Scientist: The target is a phage tail tube protein from Aeromonas.

Target sequence: MAGKVKNVWTTQGAGVWVNMDSQGKKEAEIVTAVLDLTSMSPITGKRDVKKKGTVQGDEYSAPGKRTYDDPEFKFILNDKTTALYAAMRTAGDDVAKCEISVKVTYPWGETFVFDAIVLGVDTPEATEDHNIVEVSVKLSISGVVTRVVKPS

Starting minibinder: SKRSENAKLEKEALKVIKSEGKLVKNMSDKNIKKMMEDANDMQELIYKLMLKYRNILDMSDKEALKILNKDKDFKEFVKVFLKEYGKDLN

Backbone model:
């Protein structure tokens, strides 16, 4: 081995947490872990830029509003996650229950807290192939995302 | 007052306990113990309370607190919750 492997971060140990009762929950109230999480899309915020050109060919830019892509996370359906799956299914099906609070954590200490709407819950097509069932949950972010970096 | 704020915090902590407890209300003790293997400290305390007192999910907050106020896992949960909730109040 030519040299020491430097410390690098991976997404191993990333987490998704929810409060299924409502939006507006504080971080301490968001305690339901998504167990057996297999993926979490990044929390990507972008700022639009408004541009104006002059008839002389100059271009001016001004900042616009901040937007977020719709996040998606996935987890394995099993005896540990079936209760959360049922709650997520209900949230996706019932407009009265679709508003949740979400926390995403990373092993380097970065934490995102936001309100969300459950847009939908998908599972694979049932087959005879004895496949592992992976649940996909798609969210729409409501309002702003609070980002905090905690000491590791 | 300190008593009034402690009572408020205990009520808020109980709301979180009930919210998580509802998800496991019909789960067997064996499966709750499996979930505890992956639980954080707050969830672990909630699951310990569900193994002991699931009926609190069907009680008023006042009745549930009468049962819980002497339980060491509830006291520990409130302590942890106060530490984290206090950060969120600012």

Colleague: Every structure here, and every gain, loss or lack of effect, is computed rather than measured.

Scientist: What happens with S19R and E20Y, in the binder's first helix?

Colleague: That variant is predicted to weaken binding. Originally, S19 hydrogen-bonds to the target's D21, while E20 lies against target V31 and T32 and hydrogen-bonds to T32. The variant has no reliable pose, so its contacts are unknown. The larger side chains may disrupt those bonds.

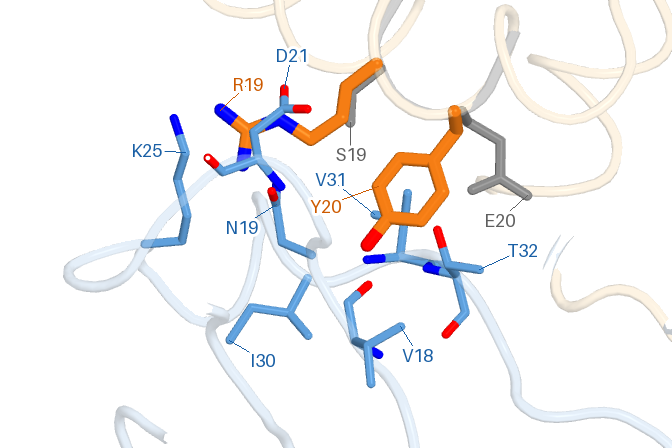
S19R and E20Y overlaid on the earlier pose near target D21, V31 and T32, with old side chains gray, new ones orange and target residues blue. These views use one predicted model apiece and draw its polar contacts as dashes; the text follows the consensus of the predictions, so the two can differ.

Scientist: And E20F with D58Y, in the fourth helix?

Colleague: It underperforms in silico, and its placement is uncertain. D58 has no lasting target contact to lose. Phenylalanine cannot make E20's hydrogen bond and may fit poorly beside target V31 and T32, though D58Y could also matter.

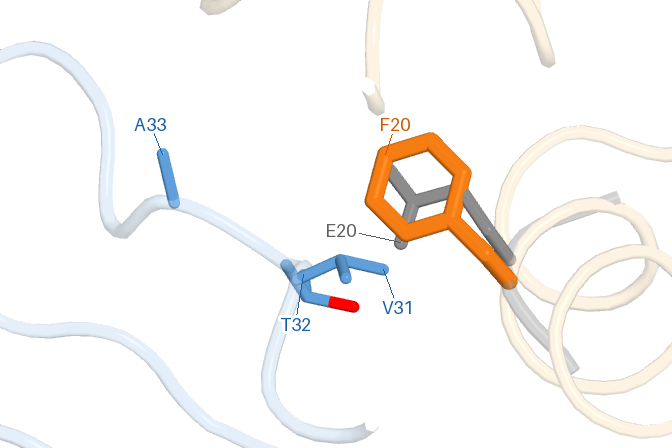
E20F overlaid on the earlier pose beside target V31, T32 and A33.

Scientist: How about L23F in the first helix, with N40T in a loop?

Colleague: This pair is expected to help greatly and becomes the current lead. L23 touches only target T32, whereas F23 also reaches M20, A83, L84 and A87, a hydrophobic patch that plausibly suits a broad ring. T40 keeps N40's contact with target W17.

Elsewhere, binder M27 gains contact with target K80, and binder Q43 with W17. Binder K34 and D38 lose their salt bridges to target D79 and K80, respectively, and D38 leaves target L35. The ring is an appealing explanation, but neither change appears alone.

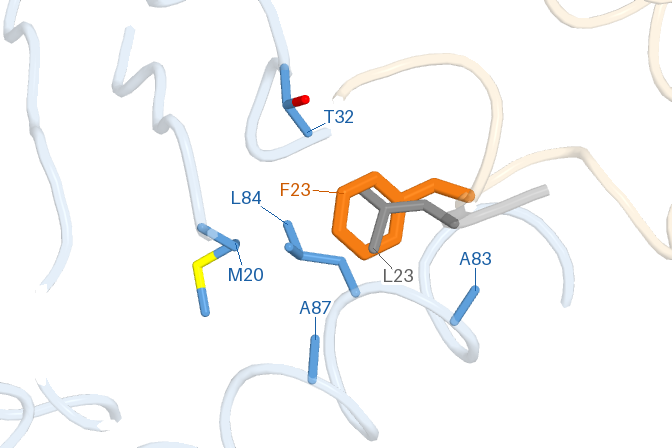
L23F among target M20, T32, A83, L84 and A87.

Scientist: What about M27Y in a loop and M42F in the third helix?

Colleague: Predicted binding weakens sharply. In the current lead, M27 rests on target K80, and M42 grazes target A28 and V31. The variant cannot be placed reliably. Rigid rings may not fit where flexible methionines do.

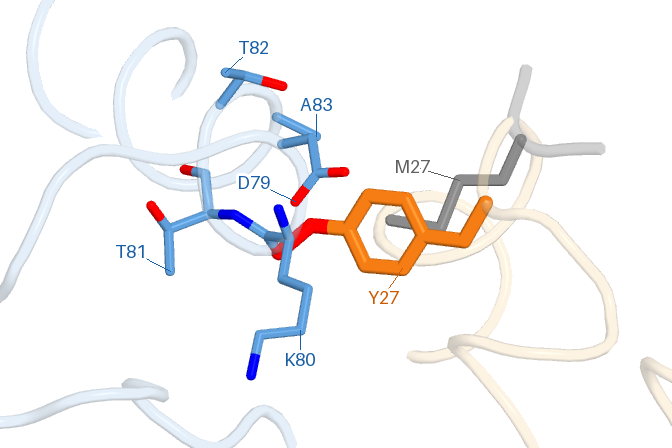
M27Y near target D79, K80 and A83.

Scientist: Suppose we make K34R in the second helix and Q43F in the third?

Colleague: That is expected to hurt badly. K34 has no persistent target contact now, but Q43 lies against target W17 and hydrogen-bonds to the backbone of V31. Phenylalanine lacks the amide for that bond, a possible cause, although no dependable pose emerges to check.

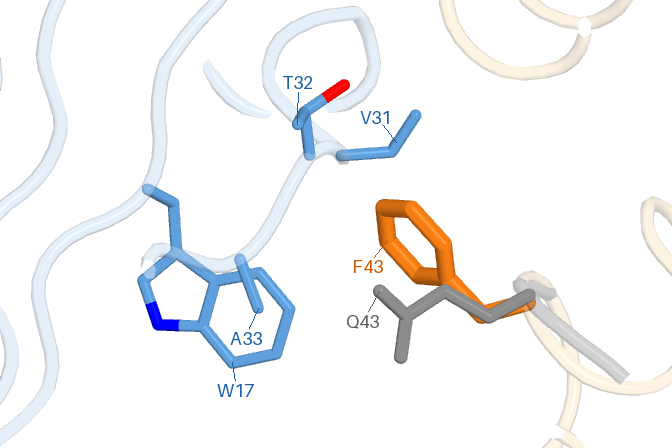
Q43F overlaid on the earlier pose near target W17 and V31.

Scientist: How does Q43M fare with D88H, in the sixth helix?

Colleague: It underperforms by a wide margin in silico. D88 touches target K26 and hydrogen-bonds to the backbone of E27 and A28, despite sharing E27's negative charge. The new arrangement is unresolved, but histidine may disturb those bonds, and methionine cannot replace Q43's amide.

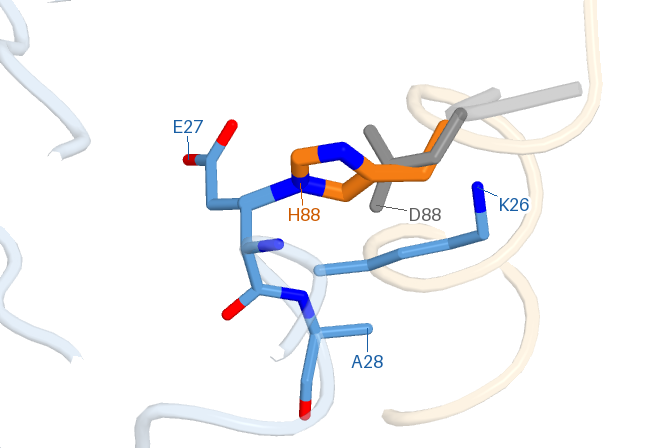
D88H beside target K26, E27 and A28.

Scientist: And Q43S with F81Y, in the sixth helix?

Colleague: The pair is predicted to weaken binding. Y81 sits against target A28 and E29, as F81 does. S43 only brushes target V31, losing the backbone bond and the W17 contact, so serine seems too short. Binder E12 and Y85 also move away from target E29, leaving the cause unsettled.

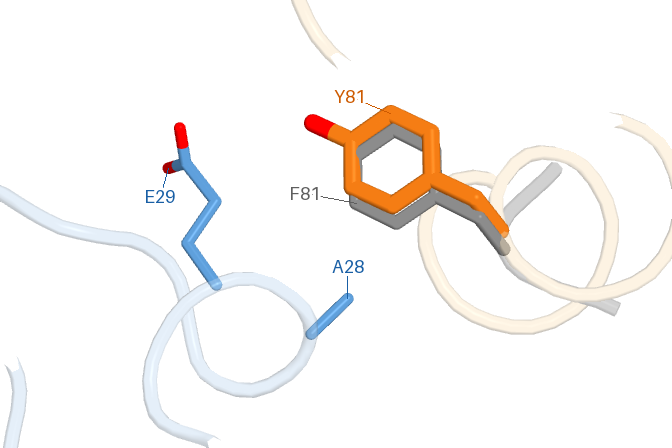
F81Y beside target A28 and E29.

Scientist: What does V16W, in the first helix, do alongside Q43M?

Colleague: Together they are expected to hurt severely. V16 nestles against target E29 and V31, where tryptophan may be too bulky, and Q43's amide is again gone. With no trustworthy pose, both explanations are tentative.

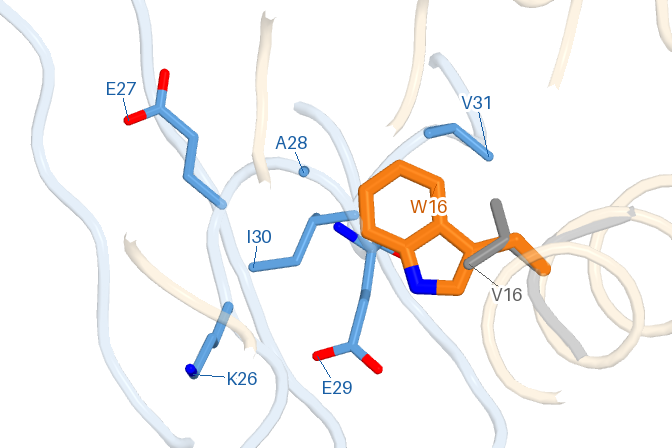
V16W overlaid on the earlier pose near target E29 and V31.

Scientist: What about Q43W with Y85W, in the sixth helix?

Colleague: In silico, that falls far below the current lead. Y85 lies across target K26, A28 and E29, and Q43 bridges W17 and V31. The tryptophans may crowd these sites, but their contacts cannot be determined.

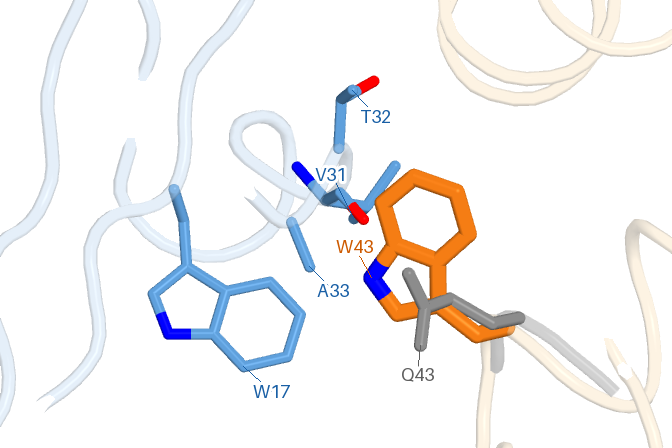
Q43W overlaid on the earlier pose near target W17 and V31.

Scientist: And S19H with D88I?

Colleague: Binding is predicted to weaken greatly. S19 bonds to target D21, and D88 to the backbone of target E27 and A28. No clear pose emerges, but isoleucine's side chain cannot hydrogen-bond, and histidine may be too large to stand in for serine.

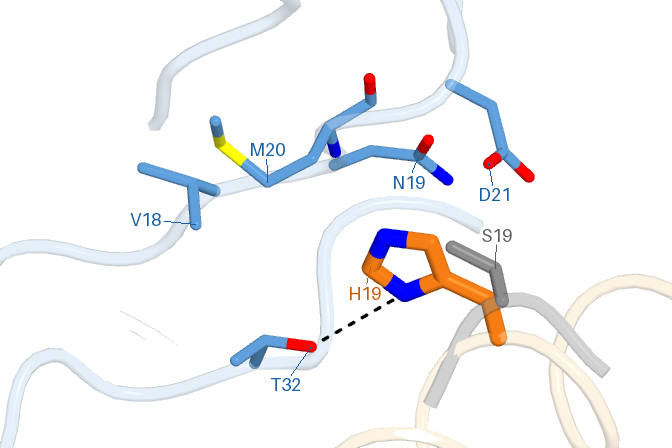
S19H near target N19, M20 and D21.

Scientist: How do E20L and Y85V fare?

Colleague: This variant outperforms in silico and becomes the current lead, keeping L23F and N40T. L20 stays against target V31 and T32 without E20's hydrogen bond, while binder S19 gains a backbone hydrogen bond with T32. Leucine may suit those methyl-bearing neighbors better than a charged group does.

V85 loses target E29 and only skims K26 and A28, and binder D88 loses its contact with K26. The contacts don't explain how shrinking Y85 would help, and the changes' effects can't be separated.

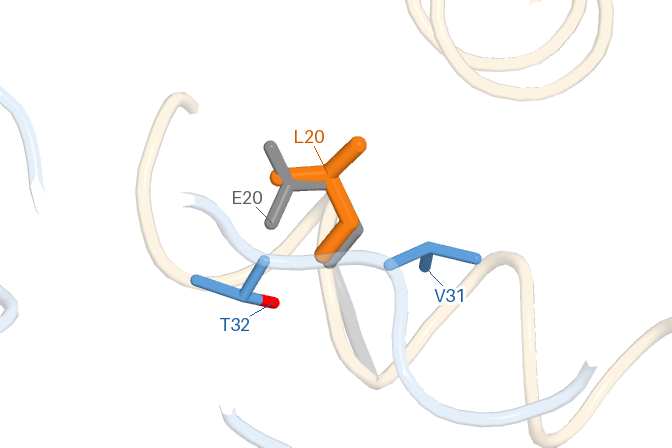
E20L beside target V31 and T32.

Scientist: What about V16F with L20R?

Colleague: They are expected to hurt considerably. V16 and L20 both cover target V31, with E29 and T32 on either side. The variant's pose is uncertain, but phenylalanine may crowd this spot, and arginine brings charge back to a largely nonpolar contact.

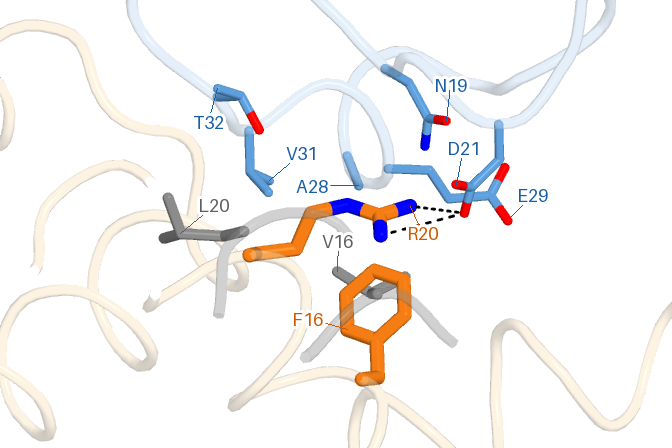
V16F and L20R near target E29, V31 and T32.

Scientist: And F23W with D88E?

Colleague: That variant underperforms in silico. W23 touches the same target residues as F23. E88 keeps the bond to target A28's backbone, regains one to E27's, and lies against K26, E27 and A28, still near E27's negative charge. The contacts don't explain the decline, so extra contacts alone need not mean improvement.

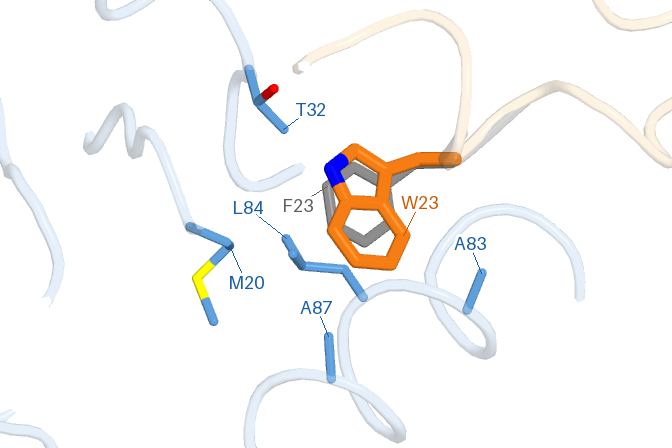
F23W among target M20, T32, A83, L84 and A87.

Scientist: What happens with K22H, in the first helix, and F81R?

Colleague: A large weakening of binding is predicted. K22 forms a salt bridge with target D21, which the shorter, mostly neutral histidine would probably lose. Arginine might seem suited to target E29, but it gives up F81's ring against A28 and E29. No reliable pose shows which matters.

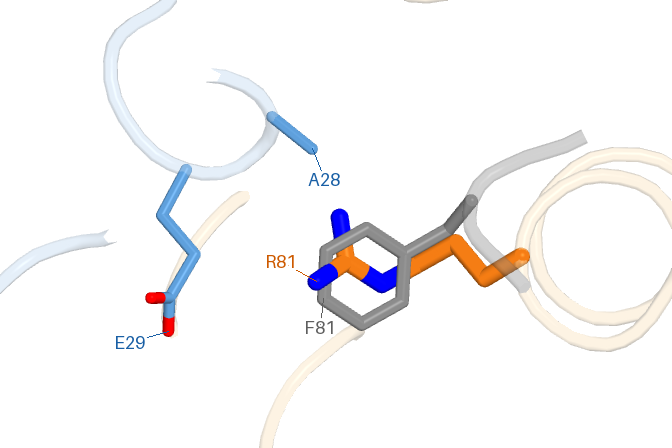
F81R overlaid on the earlier pose beside target A28 and E29.

Scientist: And F23K with F81I?

Colleague: This pair is expected to hurt greatly. Lysine would put a charge into F23's hydrophobic patch around target M20 and L84, and isoleucine lacks F81's flat face against target A28 and E29. These are inferences, since the variant has no settled placement.

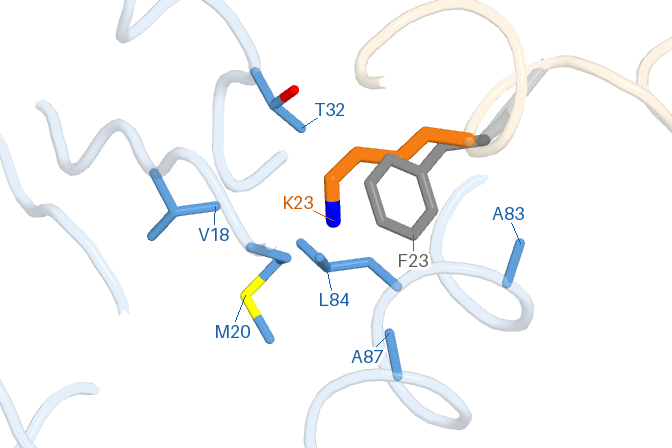
F23K near target M20, T32, A83, L84 and A87.

Scientist: Which design comes out best overall?

Colleague: The one carrying E20L, L23F, N40T and Y85V, which far outperforms the start in silico and has a confidently predicted interface.

Its sequence: SKRSENAKLEKEALKVIKSLGKFVKNMSDKNIKKMMEDATDMQELIYKLMLKYRNILDMSDKEALKILNKDKDFKEFVKVFLKEVGKDLN

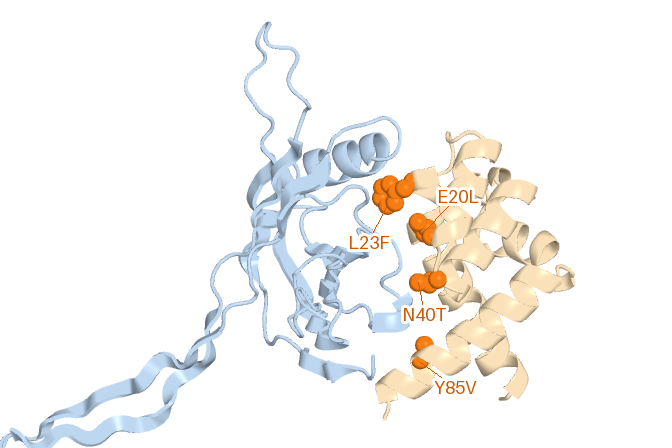
The whole final complex, with the target pale blue, the binder pale orange and side chains that differ from the start as orange spheres.

Scientist: So what does this target want from a binder?

Colleague: The predictions favor well-fitted hydrophobic side chains. On the binder, that means phenylalanine at 23 for the target's M20, A83, L84 and A87 patch, valine at 16 and leucine at 20 over target V31, and phenylalanine at 81 against target A28 and E29. Binder M27, M35 and T40 add contacts with target K80, L35 and W17, respectively, while a small valine is acceptable at 85.

They also favor keeping the binder's polar anchors: Q43 for target V31's backbone, D88 for target A28's backbone, K22 for target D21, and a small serine at 19. Every variant replacing any of these underperforms in silico.

They disfavor aromatic rings at binder positions 16, 20 and 43, positive charge at 20, 23 and 81, and enlarging F23 to tryptophan. Because all the changes come in pairs, these preferences remain inferences about individual positions.